Q: The target is the flagellar biosynthesis protein FliS from a Paracoccaceae bacterium.

Target sequence: MQFEKVAKAYRKTDMFGAAEARDPETVVIMVMDELIKAVKTFHKNISIKTGDLISRSKSFSRAISVIYMLQSSLDLERGEQIAYDLFRLYEFLRIHLIKDLRTGSVNKSSTALNSIVDIKTAWLNVAKD

Starting binder: MSDEEEEREEILRIVKVLSENFGIDPAAQKQLVEKLLRRAENGNFPDLLRRLKKVLRVIARFRGSSFDEEFEEIFRDD

Backbone model:
Amino acid sequence: MQFEKVAKAYRKTDMFGAAEARDPETVVIMVMDELIKAVKTFHKNISIKTGDLISRSKSFSRAISVIYMLQSSLDLERGEQIAYDLFRLYEFLRIHLIKDLRTGSVNKSSTALNSIVDIKTAWLNVAKD
Amino acid sequence: MSDEEEEREEILRIVKVLSENFGIDPAAQKQLVEKLLRRAENGNFPDLLRRLKKVLRVIARFRGSSFDEEFEEIFRDD
Repeated sequence: MQFEKVAKAYRKTDMFGAAEARDPETVVIMVMDELIKAVKTFHKNISIKTGDLISRSKSFSRAISVIYMLQSSLDLERGEQIAYDLFRLYEFLRIHLIKDLRTGSVNKSSTALNSIVDIKTAWLNVAKD
Repeated sequence: MSDEEEEREEILRIVKVLSENFGIDPAAQKQLVEKLLRRAENGNFPDLLRRLKKVLRVIARFRGSSFDEEFEEIFRDD
């Protein structure tokens, strides 16, 4: 249900409807892309001295919101080990986004982002062709 | 059970697990399974299965890594 809210917001943004009706694998990629884009924008603007502070704040908040939606979609009571693995990865990213925000420099949130990119890439290879 | 039937069943199981954890609802899951199996019909079940196992393996990397160890330390200190 909560993941459908994120997917619905994406379909609303892409109101020409490519993801809504027929491509569930594409919706997953779109949500992961939104997270990756938000984190990359946050990293680009992370320095208080050189970054765009509005972009920094907005992209951080967006990343946290997408993480919350991804974590909320997991069934930790009935989920297999994979649900716990995903929850821990998302939580690691969340925690280190907060730490990197406080230090004003990119550190382990970059490592966590790379793991998300790897999952998206592997899923793309299932969905293509 | 033939090797192809075993591969097909394993594909169904993995797609179900991944779909549930990616938040794909049951109706959309059915569409995805049909699409993937149709694309693999001409002897491509081993390749599809390999790609699906790769997704599981990438996600599982978190288990037992320094990544996972650091995660446990962060939450233990609170």

A: All structures and binding outcomes here are predicted, not measured.

Q: Round one makes I24A and L36V in the binder. Loop residue Ile24 rests against target Pro24 and Val28, and Leu36, in helix 2, against target Val126. What happens?

A: Predicted binding is much weaker, and the binder has no reliable placement. Both side chains shrink, so lost hydrophobic contact is a plausible cause.

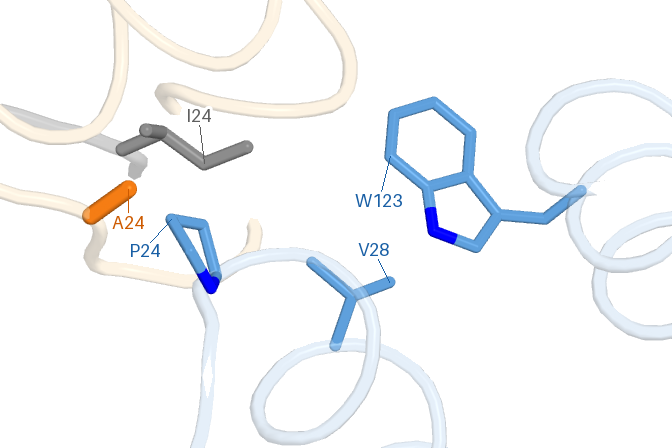
I24A near target Pro24, Val28 and Trp123, with the old side chain gray, the new one orange and target residues blue. Throughout, dashed lines are the polar contacts of just the one model drawn; the description keeps to bonds found in a majority of the models.

Q: What about E20G and F67M? Glu20, in helix 1, grazes target Ser73, while Phe67, in helix 4, meets target Leu89, Phe92 and Thr111.

A: The design ranks higher and becomes the baseline. Gly20 still grazes the serine, and Met67 adds target Ala112 to the ring's contacts. Flexible methionine may fit this patch better, though either mutation could be responsible.

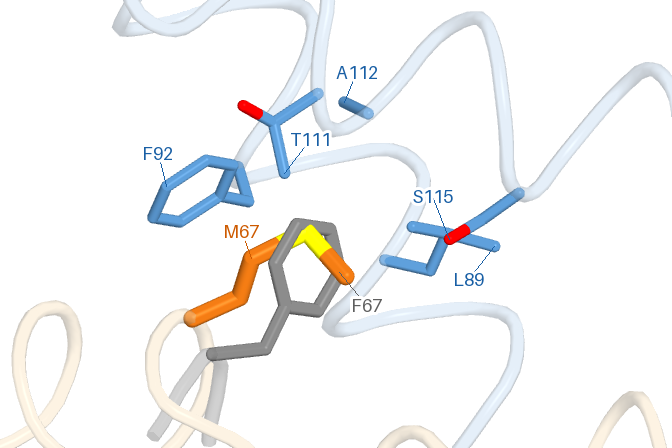
F67M with target Leu89, Phe92, Thr111 and Ala112.

Q: Next come L48V and R61V in helix 3, where the old residues just reach target Val126 and Asp118, respectively.

A: The modelled interface deteriorates sharply. Neither valine keeps steady contact, and the binder shifts. Such marginal contacts explain little, though valine's poor helix propensity may matter.

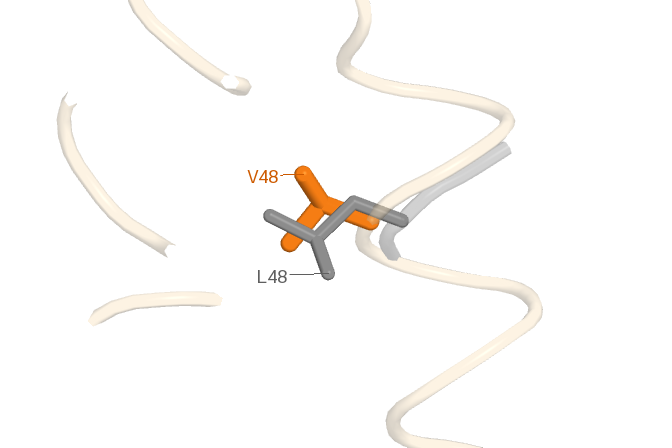
L48V, with the old binder laid onto the new pose and no target residue close enough to draw.

Q: And V17Q with I24T? Val17 lies against target Gly79 and Glu80, and Ile24 against target Pro24 and Val28.

A: This ranks far lower. Gln17 only skims the target and Thr24 loses steady contact, suggesting that polar groups suit these sites poorly.

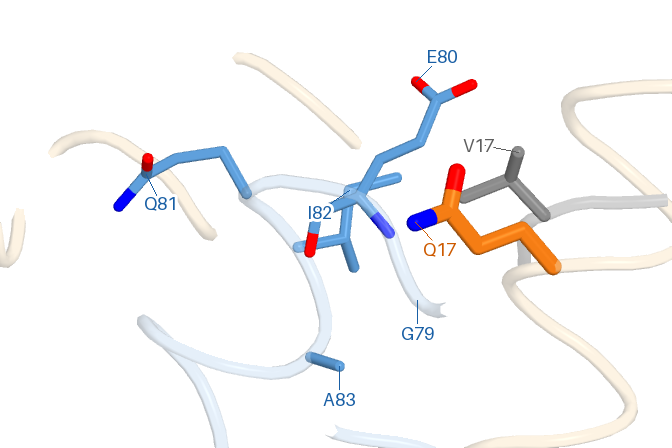
V17Q with target Gly79, Glu80, Ile82 and Ala83.

Q: Round five combines N21E, F22L and M67L. Asn21 hydrogen-bonds to the backbone of target Asp75 and Gly79, Phe22 touches target Val28, Met32 and Trp123, and Met67 occupies the target's Leu89 patch.

A: It underperforms badly in silico. Glu21 keeps the Asp75 bond, Leu22 retains only Val28, and Leu67 moves toward target Glu91 and Ile95. Placing a charge beside target Ile82 may be costly, but no single mutation can be blamed.

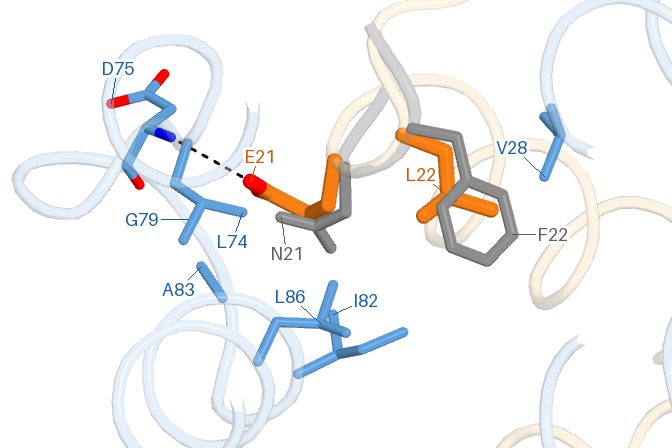
N21E and F22L with target Val28, Asp75, Gly79, Ile82 and Ala83.

Q: How do V58L and R63M fare? Val58, in helix 3, contacts target Asp118 and Ile119, and loop residue Arg63 forms a salt bridge with target Asp85.

A: The predicted effect is strongly negative. Leu58 keeps the same partners, but neutral Met63 cannot form the bridge, a likely cost. Binder Met67 also loses target Leu89 and Thr111.

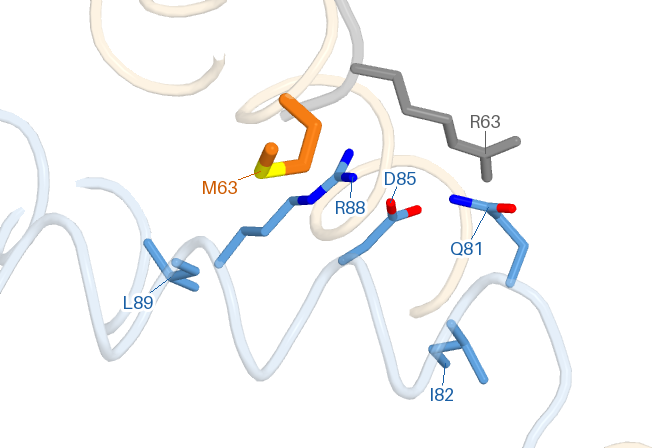
R63M with target Gln81, Asp85 and Arg88.

Q: Then L56I and A60V, in helix 3? Leu56 touches target Ile82, and Ala60 brushes target Asp85.

A: The pair ranks much lower. Both positions keep their partners, so those contacts don't explain it. Two beta-branched residues may strain the helix.

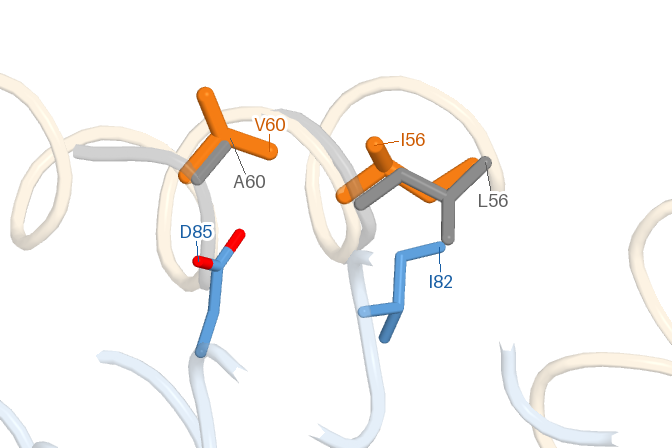
L56I and A60V with target Ile82 and Asp85.

Q: What of L56K with F62R? Leu56 sits against target Ile82, and Phe62, ending helix 3, against target Arg88 and Leu89.

A: Predicted binding is far weaker. Lys56 still touches Ile82, while Arg62 brings a positive charge close to Arg88. Repulsion and lost hydrophobic packing probably both contribute.

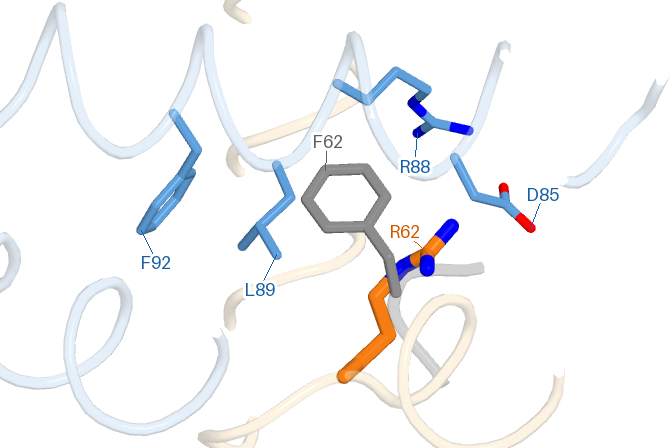
F62R with target Asp85, Arg88, Leu89 and Phe92.

Q: Round nine makes V17L, R51K and F71M. Val17 meets target Gly79 and Glu80, Arg51 hydrogen-bonds to target Asn125's backbone, and Phe71 covers target Arg88, Glu91, Phe92 and Ile95.

A: The modelled interface improves, and all three join the baseline. Leu17 also reaches target Ile82, Lys51 trades its hydrogen bond for contact with target Val126, and Met71 keeps every partner but Arg88. Better nonpolar fit may underlie this shared gain.

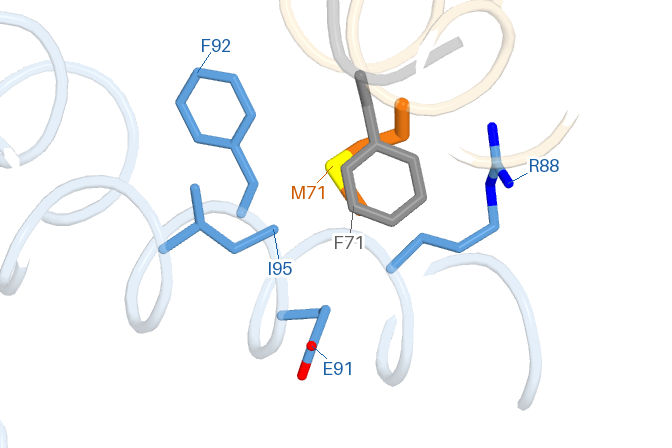
F71M with target Arg88, Glu91, Phe92 and Ile95.

Q: And L18M, R39Q and V55G? Leu18 and Val55 both touch target Trp123, while Arg39, in helix 2, hydrogen-bonds to target Ala127's backbone and contacts target Asp129.

A: The design ranks far lower, with no dependable binding geometry. Glycine may leave a cavity and loosen helix 3, and glutamine removes a charge near the target's acidic end.

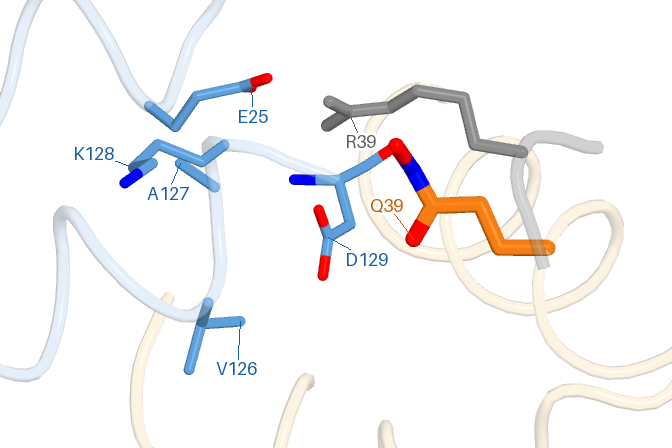
R39Q with target Val126, Ala127, Lys128 and Asp129.

Q: What do S2M and E72D do? Ser2 has no lasting target contact, and Glu72, in helix 4, pairs with target Arg88.

A: The ranking is about level, so the baseline stays. Met2 remains off the interface and Asp72 keeps the salt bridge, so either acid seems adequate.

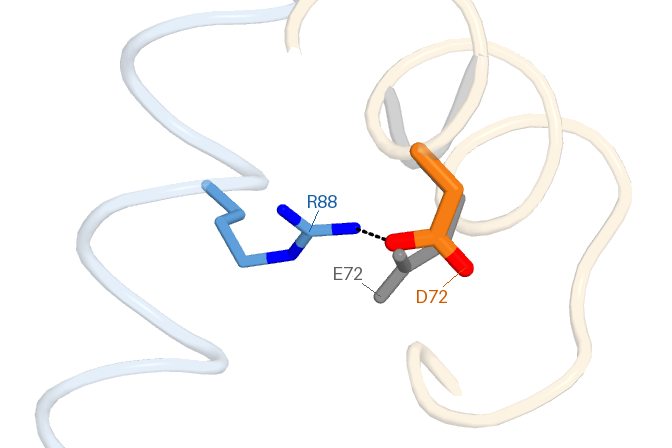
E72D with target Arg88.

Q: Next are N21A and F75E. Asn21 bonds to the backbone of target Asp75 and Gly79, and Phe75, in helix 4, leans on target Arg88.

A: This outperforms the baseline in silico and replaces it. Ala21 nestles against target Ile82 and Ala83, Glu75 forms a salt bridge with Arg88, and binder Gly20 gains a backbone hydrogen bond with target Asp75. A closer approach by helix 1, charge pairing, or both may help.

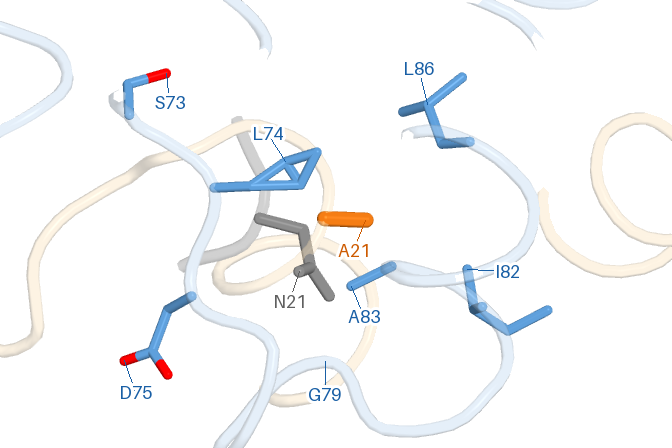
N21A with target Asp75, Gly79, Ile82 and Ala83.

Q: How about the loop mutations D25S and N44D? Asp25 skims target Arg78, and Asn44 makes no steady contact.

A: Predicted binding is essentially unchanged, and neither is kept. Ser25 still skims Arg78 and Asp44 stays clear, as expected of peripheral positions.

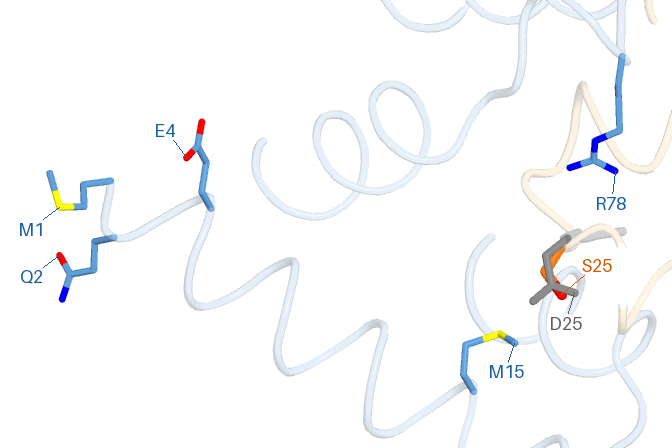
D25S with target Met1, Gln2, Glu4 and Arg78.

Q: Round fourteen puts K16D, L17D and A21K in helix 1. Lys16 touches target Arg78, Leu17 target Gly79 and Glu80, and Ala21 target Ile82 and Ala83.

A: The modelled interface deteriorates greatly. Both aspartates lose contact, Lys21 makes only glancing ones, and binder Gly20's backbone bond disappears. Lysine may be too bulky here, and target Glu80 may repel the acids.

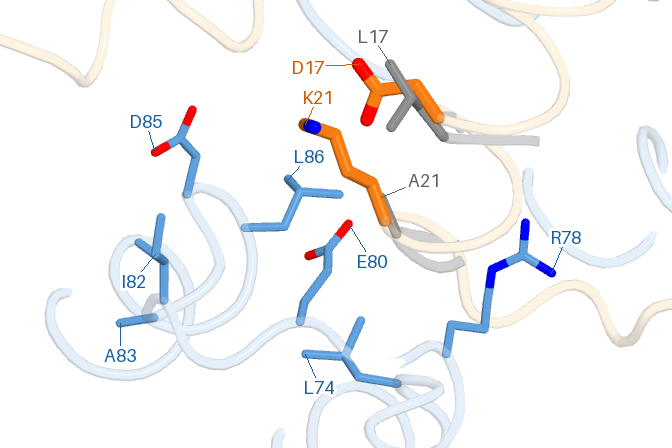
A21K and L17D with target Leu74, Glu80, Ile82 and Ala83.

Q: And D25A with R61H? Asp25 lies at the edge of target Arg78, and Arg61 now pairs with target Asp118.

A: It ranks about the same and is set aside. Ala25 makes only faint contacts and His61 loses the bridge, which therefore looks dispensable.

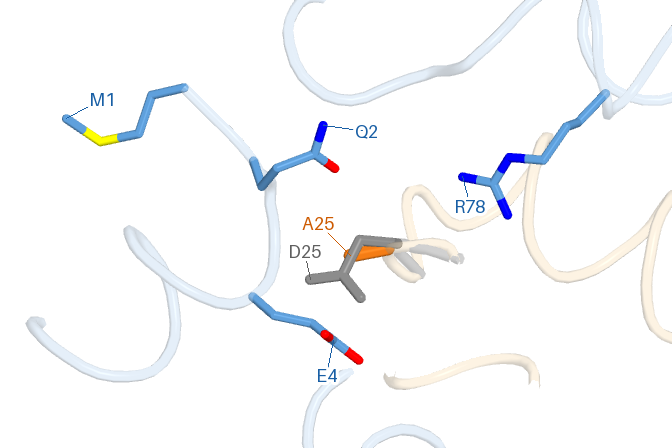
D25A with target Gln2, Glu4 and Arg78.

Q: What about R39K and M71L? Arg39 bonds to the target backbone from Val126 to Asp129, and Met71 touches target Glu91, Phe92 and Ile95.

A: The predicted effect is neutral, leaving the baseline in place. Lys39 forms a salt bridge with Asp129, perhaps offsetting the lost hydrogen bonds. Leu71 settles against target Arg88 and Glu91.

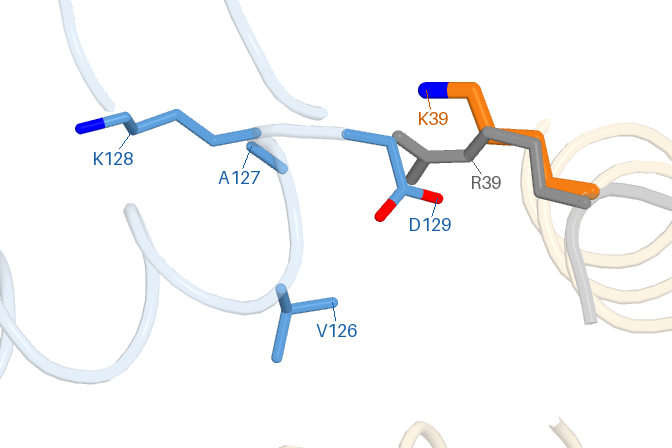
R39K with target Val126, Ala127, Lys128 and Asp129.

Q: Then F22L and L56F? Phe22 now contacts target Val28, Met32, Leu86, Ile119 and Trp123, and Leu56 meets target Ile82.

A: The design performs comparably in silico and isn't adopted. Leu22 keeps Val28 and Trp123, and Phe56 keeps Ile82. Both stay hydrophobic, which may suffice, so F22L alone may not explain round five.

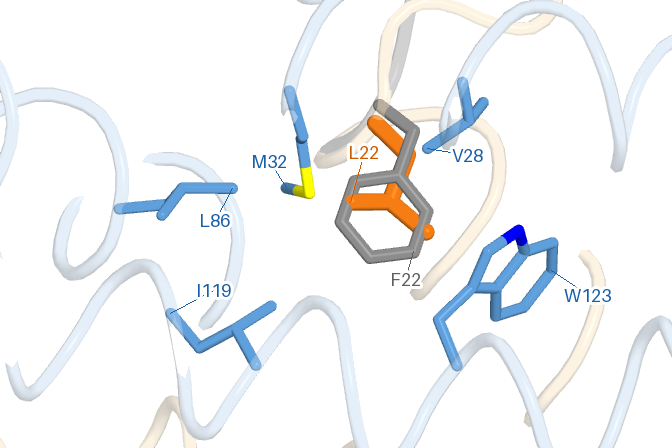
F22L with target Val28, Met32, Leu86, Ile119 and Trp123.

Q: How do L18E and F22Y compare? Leu18 rests on target Trp123, and Phe22 fills the neighboring hydrophobic patch.

A: Predicted binding is much weaker. Glu18 hardly reaches Trp123, and Tyr22 loses target Ile119. Burying a carboxylate or hydroxyl among nonpolar residues is probably costly.

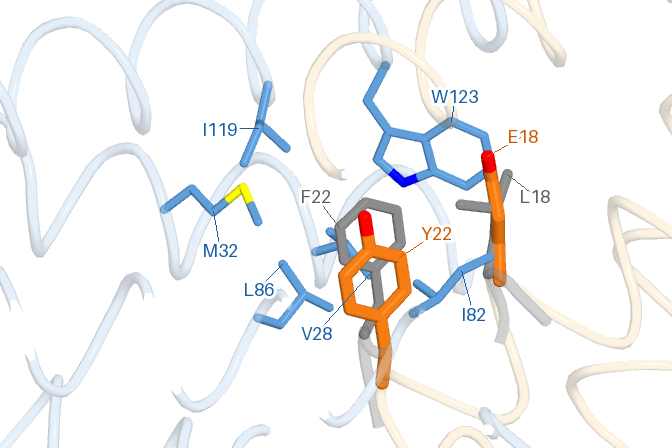
F22Y and L18E with target Val28, Met32, Ile119 and Trp123.

Q: Round nineteen makes D25S, P26E and R61E. Asp25 grazes target Arg78, Pro26 lies against it, and Arg61 pairs with target Asp118.

A: The ranking hardly moves, and the baseline stands. Ser25 and Glu26 stay by Arg78, although Glu26 nears the like-charged target Asp75. Glu61 loses the bridge, again suggesting it matters little.

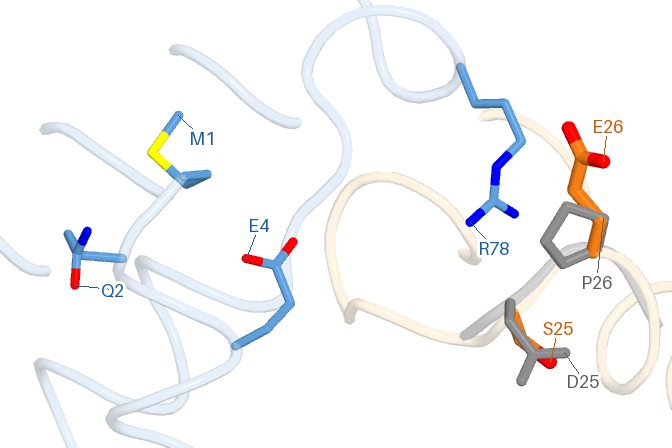
D25S and P26E with target Gln2, Glu4 and Arg78.

Q: Which design is best overall?

A: The one from round twelve, carrying V17L, E20G, N21A, R51K, F67M, F71M and F75E. It ranks far higher than the start, with a confidently predicted interface.

Final binder: MSDEEEEREEILRIVKLLSGAFGIDPAAQKQLVEKLLRRAENGNFPDLLRKLKKVLRVIARFRGSSMDEEMEEIERDD

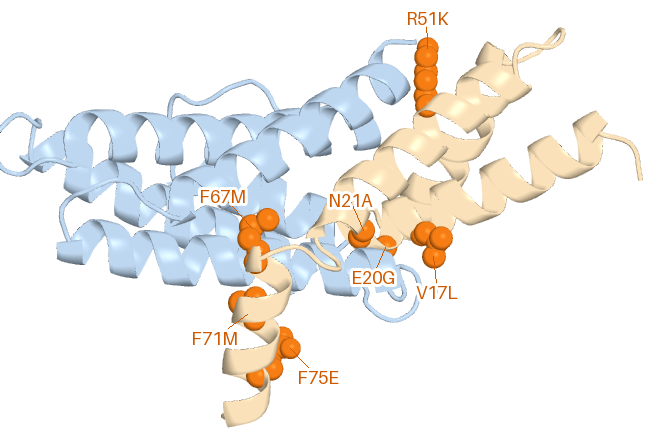
The final complex, with the target pale blue, the binder pale orange and side chains that differ from the start as orange spheres.

Q: What does this target want from a binder?

A: The predictions favor a broad hydrophobic core, though grouped mutations leave individual contributions uncertain. Binder Leu18, Phe22, Ile24, Leu36 and Val55 cover the target surface around Val28, Trp123 and Val126. Binder Leu17, Leu56 and Ile59 flank the target's Glu80 to Leu86 stretch, with small residues at binder positions 20 and 21. Binder Phe62, Met67 and Met71 cover target Leu89, Phe92 and Ile95.

At the rim, they favor complementary charges: binder Arg63 for target Asp85, arginine or lysine at binder position 39 for target Asp129, and acids in helix 4 for target Arg88. Binder positions 2, 25 and 44 look tolerant, and the bridge from 61 seems optional. The models argue against polar residues in the core, shrinking Ile24, a long charged side chain at 21, positive charge facing target Arg88, and glycine or extra beta-branched residues in helix 3.